# Tuning an antibody Fv against an MmcQ/YjbR family protein

The target is an MmcQ/YjbR family DNA-binding protein from *Pelagibacterium*.

Target sequence: MDFDDVFAVASKFPGVVRSTSYGTPSIKLGTKFLLREREPGILALQRPSIDERDMLIEADPGLFFITDHYRDYPYVLVRMDRLTPEHFRALFETIWREKATKSQISAYDR

Starting Fv, numbered sequentially along each chain: VH: QVQLVQSGAEVKKPGASVKVSCKAFGYTLRGYLIHWVRQAPGQGLEWVGWIIFSIGLYRYAQKFQGRVTMTRDTSISTAYMELSRLRSDDTAVYYCARSTKKHFFGMDSWGQGTMVTVSS VL: DIQMTQSPSSVSASVGDRVTIACQASQYIEDKLNWYQQRPGKAPQLLIYKASYLYSGVPSRFSGSGSGTDFTLTINSLQPEDFATYYCQQYGQPPYTFGGGTKLEIK

The predicted pose of the binder on its target:
Amino acid sequence: MDFDDVFAVASKFPGVVRSTSYGTPSIKLGTKFLLREREPGILALQRPSIDERDMLIEADPGLFFITDHYRDYPYVLVRMDRLTPEHFRALFETIWREKATKSQISAYDR
Amino acid sequence: QVQLVQSGAEVKKPGASVKVSCKAFGYTLRGYLIHWVRQAPGQGLEWVGWIIFSIGLYRYAQKFQGRVTMTRDTSISTAYMELSRLRSDDTAVYYCARSTKKHFFGMDSWGQGTMVTVSS
Amino acid sequence: DIQMTQSPSSVSASVGDRVTIACQASQYIEDKLNWYQQRPGKAPQLLIYKASYLYSGVPSRFSGSGSGTDFTLTINSLQPEDFATYYCQQYGQPPYTFGGGTKLEIK
């Protein structure tokens, strides 16, 4: 996937907007940061916990990784050239549901 | 304390499909990998694949690629494995098992197994 | 895929004996290896994780060692309940392959 593909999937979720964060393309839910392309082909994506992030890395280290910068933060780095739209949607939906309003969740589940 | 309960034994003809269920009782499967492992009569263990229960990301052993589908329903804490275009050498007990990072992906809870018999 | 070679395929031993089972990976897997016991007619059970750590409730007569490609399960002072089949499994990369098993039989 490239970032346009990422946004095409993410834009299906209520309240999602495309933005710029730290000079790179990002996606937010309203004002809440969710993800950015921190460098070409590498997506930095918020996760519900460090334990869940570490499980992803252990399950597929070719797709998921971190740098020391993220050790104590619930973020995972994802190799966009190995990411499918179906897997991205599942990863994104989890964090979107955590931060979405009841109205947004109801609109999506309809 | 924690149980994985699988669907009952199946008898199938060659060319059919089978779908085995694996339901957790007493807890959510969030934060777990669900593995499927099979064992032909008198044979060793064979890893079929896994699914990350919370997000539906999966990996299949290459031998099963194109014939196996792993899914889940988070609302009822249930994982599924479907195997299509069955042949006689697919006759086996099919186990589901959970793992977490806590035991470094050790399969620490197993279903009772589901016997799938493929005969003409 | 990483191939796991277990040896021996079977072993006969007596209660009180010490038994050693070997497992070799076709590629470097660090310490990313688990051991399982399967009694006849039962699902497998986790014994050892991360090559050498005992799973909760497993008796101390079981031990695991090794790293890289060569791993060993040792059972000291065999008990009647230890007569079962033992499997190693790697988790260094998917697919998470098993060894062929070692059947431990009463002599």

None of these binders was made or tested; all structures and outcomes are computed predictions.

## Trial 1

What does heavy Gly31→Asn do in CDR-H1?

It ranks about level with the parent (the best design so far) and is set aside. Glycine only grazes target Met55, while asparagine rests against target Glu52 and Met55, and heavy Lys101 gains a salt bridge to target Asp54. The added contacts bring no clear benefit.

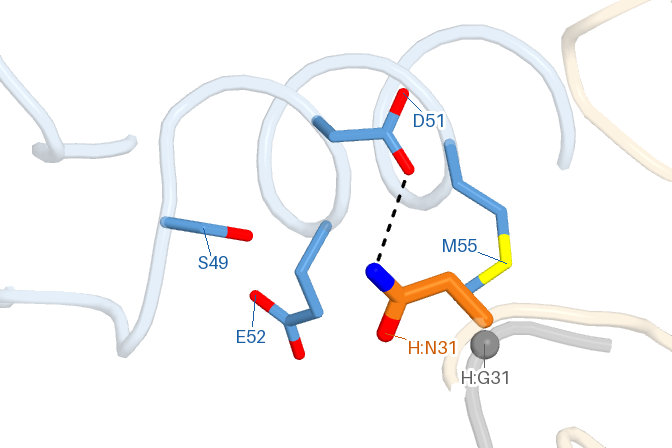
Heavy Gly31→Asn near target Asp51, Glu52 and Met55, with the old side chain gray, the new one orange and target residues blue. Here and below, any dashes link polar atoms that lie close in one sampled model; the text follows the consensus of the predictions, so the two can differ.

## Trial 2

How does light Lys32→Tyr fare in CDR-L1?

Predicted affinity falls, so the parent stays. Lysine makes only marginal contact with target Glu58, and the variant cannot be placed reliably. Losing a positive charge near that acidic residue may be the cost.

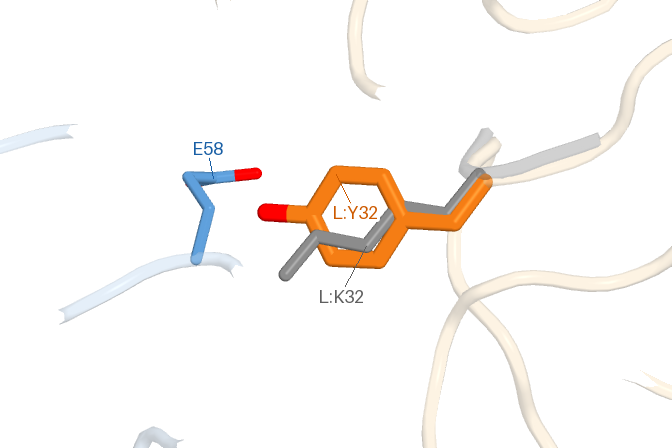
Light Lys32→Tyr beside target Glu58, with the variant laid onto the parent's pose.

## Trial 3

What follows from heavy Ile55→Thr in CDR-H2?

The variant ranks lower and is dropped. Isoleucine lies against target Ala90 and Leu91, a nonpolar patch that probably suits threonine's hydroxyl poorly. The new pose is too uncertain to confirm this.

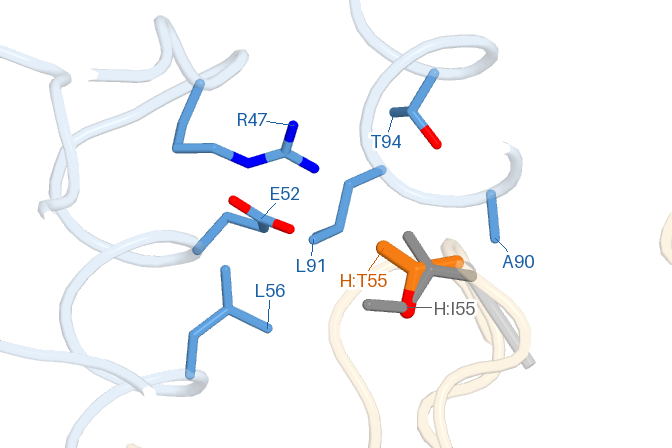
Heavy Ile55→Thr among target Glu52, Leu56, Ala90, Leu91 and Thr94.

## Trial 4

Does light Pro94→Trp in CDR-L3 change anything?

Predicted binding hardly moves, and proline stays. Despite its size, tryptophan only brushes target Ala59, as proline does. Heavy Lys101 gains a salt bridge to target Asp54, again without evident benefit.

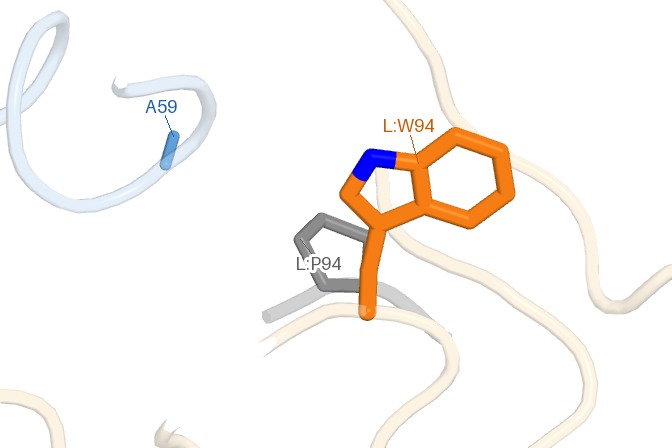
Light Pro94→Trp beside target Ala59.

## Trial 5

How does heavy Lys101→Arg in CDR-H3 compare with the parent?

It is predicted to bind more tightly and becomes the new parent. Lysine simply leans on target Asp54. Arginine forms salt bridges with target Asp51, Asp54 and Glu58 while lying against Asp54, Met55 and Glu58. Both side chains are positive, so the gain likely comes from the broad guanidinium group, which can engage carboxylates on successive helical turns.

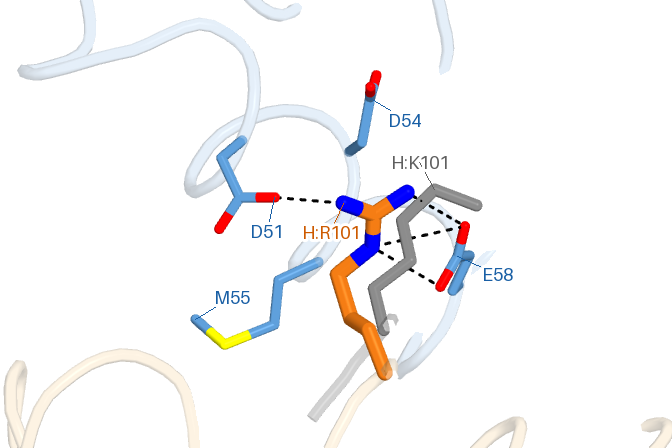
Heavy Lys101→Arg with target Asp51, Asp54, Met55 and Glu58.

## Trial 6

What happens with heavy Tyr58→Phe in CDR-H2?

The variant scores about the same, so tyrosine remains. Phenylalanine keeps both the packing and the backbone hydrogen bond to target His87, and also touches target Glu86. The hydroxyl seems dispensable here.

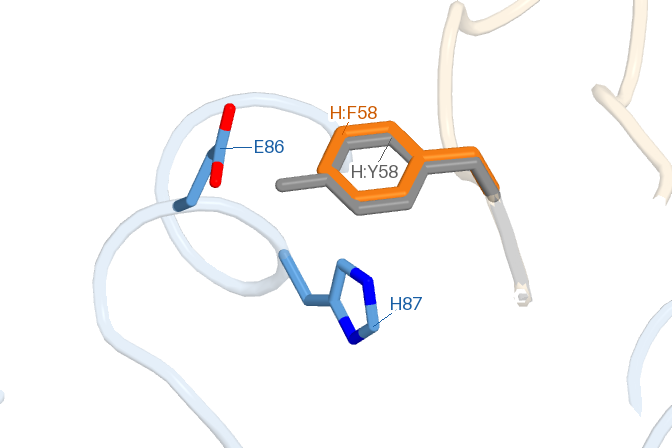
Heavy Tyr58→Phe beside target Glu86 and His87.

## Trial 7

Where does heavy Leu57→Trp in CDR-H2 rank?

It ranks far lower and is discarded. Leucine sits against target Phe64, His87 and Leu91; tryptophan trades Leu91 for Leu63. Heavy Ile52 and Ser54 gain contacts, but heavy Tyr58 loses its packing against target His87, and heavy Arg101 loses target Met55 and the Glu58 salt bridge. The bulky ring appears to unsettle even distant parts of the interface.

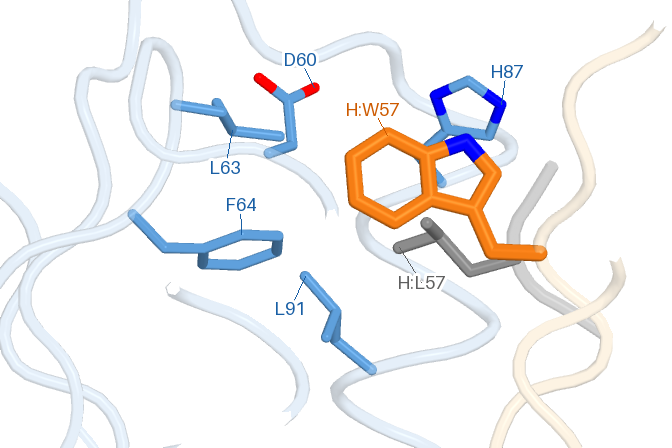
Heavy Leu57→Trp among target Leu63, Phe64, His87 and Leu91.

## Trial 8

What does heavy Gly31→Asn do in the current parent?

Predicted affinity rises, and the mutation is carried forward. Where glycine skims target Met55, asparagine again meets target Glu52 and Met55, and now also hydrogen-bonds to target Asp51. The only sequence difference from trial 1 is heavy Arg101, which may hold Asp51 in position. A neutral mutation can be worth retrying once its surroundings change.

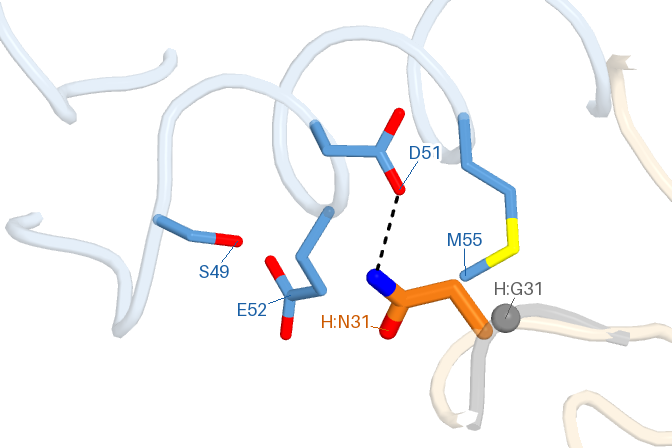
Heavy Gly31→Asn with target Ser49, Asp51, Glu52 and Met55.

## Trial 9

What is the effect of light Tyr96→Arg in CDR-L3?

The variant is predicted to bind more weakly, so the parent stands. Tyrosine hydrogen-bonds to the backbone of target Ala59, which arginine scarcely reaches. Heavy Phe105 also loses Ala59, and heavy Ile55 loses target Glu52 and Ala90. With no salt bridge formed, the added charge apparently cannot offset these losses.

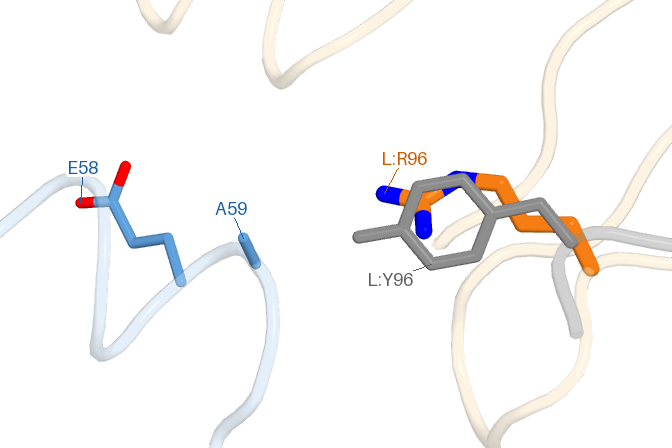
Light Tyr96→Arg near target Glu58 and Ala59.

## Trial 10

How does heavy Ile55→Val fare?

Predicted affinity is essentially unchanged, and isoleucine stays. Valine keeps target Ala90 and Leu91 but gives up Glu52, while heavy Ile52 loses target Met55. Covering the nonpolar patch seems to be this position's main job.

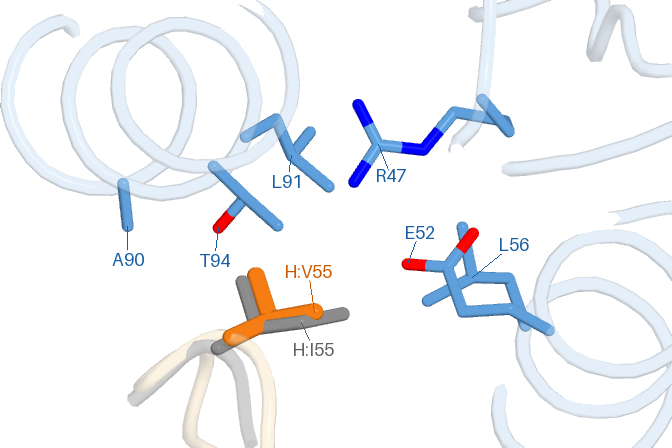
Heavy Ile55→Val near target Glu52, Ala90 and Leu91.

## Trial 11

What comes of heavy Arg101→Gly?

It scores far below the parent, which is retained. The salt bridges to target Asp51, Asp54 and Glu58 vanish, leaving a faint contact with target Met55, and the pose shifts. Heavy Asn31 loses target Asp51 and Met55, and heavy Ile55 loses target Glu52. This suggests that arginine anchors the surrounding contacts too.

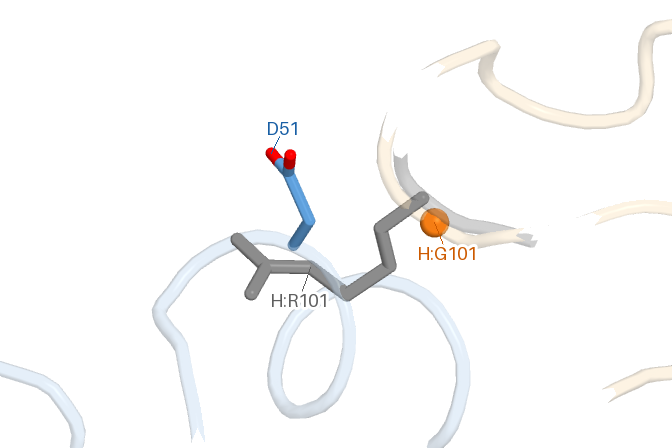
Heavy Arg101→Gly beside target Asp51, with the parent laid onto the new pose.

## Trial 12

What does heavy Ile55→Thr do in the current parent?

Predicted affinity falls sharply, and the mutation is dropped. Threonine leaves target Glu52, Ala90 and Leu91 and settles against target Thr94. Valine is nearly the same size and is tolerated, so polarity is the likelier cause.

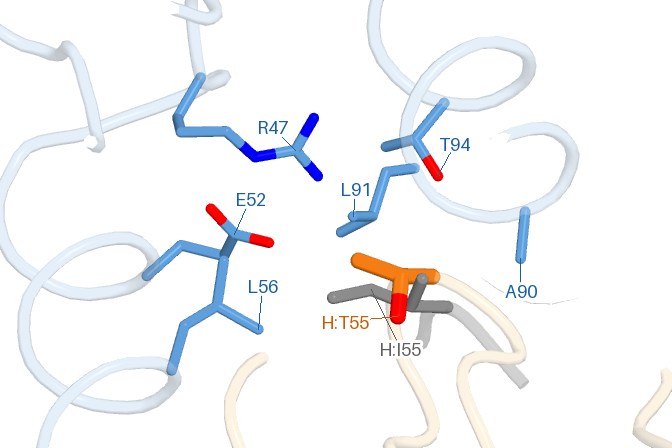
Heavy Ile55→Thr with target Glu52, Ala90, Leu91 and Thr94.

## Trial 13

Does heavy Tyr32→Ala in CDR-H1 make a difference?

The variant is predicted to bind far worse and is not kept. Direct contacts do not explain this: tyrosine only grazes target Met55, and alanine makes no lasting contact. However, heavy Asn31 loses Met55, heavy Ile55 loses target Glu52, and heavy Tyr58 loses its backbone hydrogen bond to target His87. The ring may brace the binding loops.

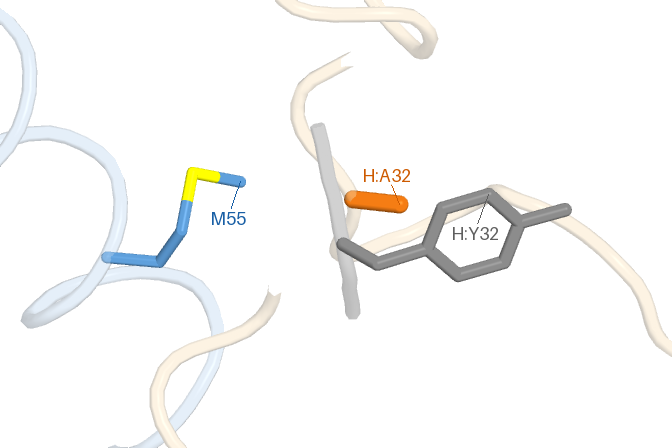
Heavy Tyr32→Ala beside target Met55.

## Trial 14

How does heavy Tyr58→Asn compare?

It ranks lower, leaving the parent in place. Tyrosine's packing and backbone hydrogen bond to target His87 disappear, and asparagine finds no stable partner on the target. Heavy Ile52, Ile55 and Leu57 also lose some packing. Since phenylalanine is tolerated, the aromatic ring is probably what matters.

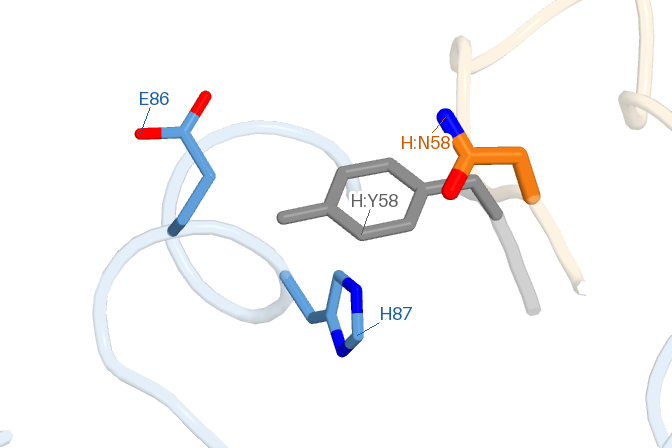
Heavy Tyr58→Asn near target Glu86 and His87.

## Trial 15

What happens with light Pro94→Phe?

The variant scores above the parent and replaces it. Proline only brushes target Ala59, whereas phenylalanine rests against target Asp60. Heavy Ile55 gains target Leu56 and heavy Tyr58 gains target Glu86, though light Tyr96 loses its hydrogen bond to Ala59. Tryptophan gives no gain in trial 4, so fit may matter more than bulk, but the parents also differ.

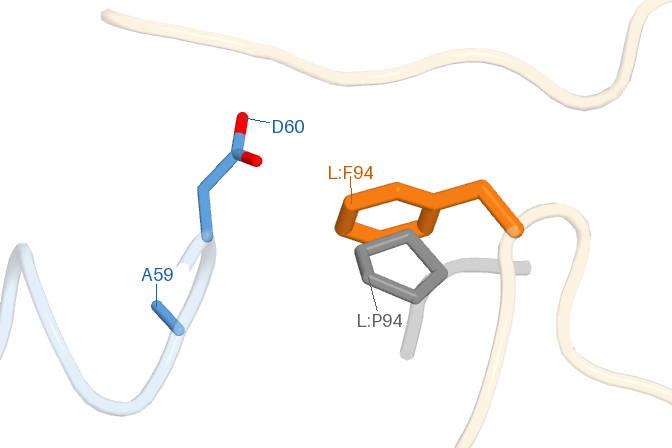
Light Pro94→Phe beside target Ala59 and Asp60.

## What this target wants from a binder

The best design carries heavy Gly31→Asn + heavy Lys101→Arg + light Pro94→Phe. It is predicted to bind far better than the start, with a confidently modelled interface.

Final sequence: VH: QVQLVQSGAEVKKPGASVKVSCKAFGYTLRNYLIHWVRQAPGQGLEWVGWIIFSIGLYRYAQKFQGRVTMTRDTSISTAYMELSRLRSDDTAVYYCARSTRKHFFGMDSWGQGTMVTVSS VL: DIQMTQSPSSVSASVGDRVTIACQASQYIEDKLNWYQQRPGKAPQLLIYKASYLYSGVPSRFSGSGSGTDFTLTINSLQPEDFATYYCQQYGQFPYTFGGGTKLEIK

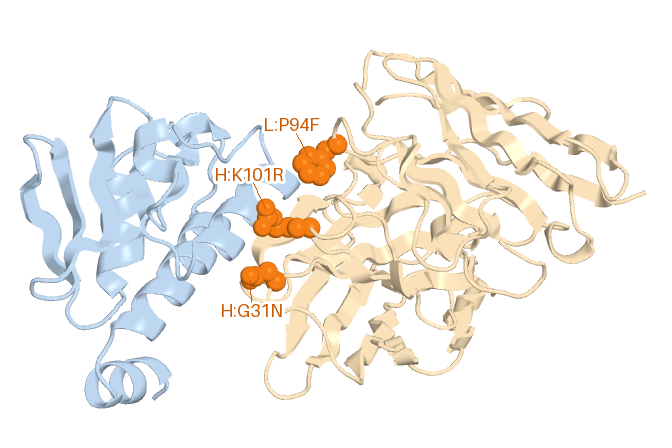
The final complex, with the target pale blue, the binder pale orange and the mutated side chains as orange spheres.

The predictions favor arginine at heavy 101, facing target Asp51, Asp54 and Glu58. Once it is present, they favor asparagine at heavy 31 as another partner for Asp51. Nearby, the hydrophobic heavy Leu33, Trp50, Ile52 and Phe105 together cover target Met55 and Ala59, and heavy Arg59 pairs with target Asp60, although no trial varies these binder positions. Phenylalanine is preferred at light 94, also against Asp60.

In CDR-H2, the predictions favor isoleucine or valine at heavy 55 for target Ala90 and Leu91, leucine at heavy 57 for target Phe64, His87 and Leu91, and an aromatic ring at heavy 58 for His87.

They strongly disfavor glycine at heavy 101 and tryptophan at heavy 57, and also penalize small polar replacements at heavy 55 and 58. Residues with little direct contact deserve caution as well: the replacements tried for heavy Tyr32, light Lys32 and light Tyr96 all lower predicted affinity.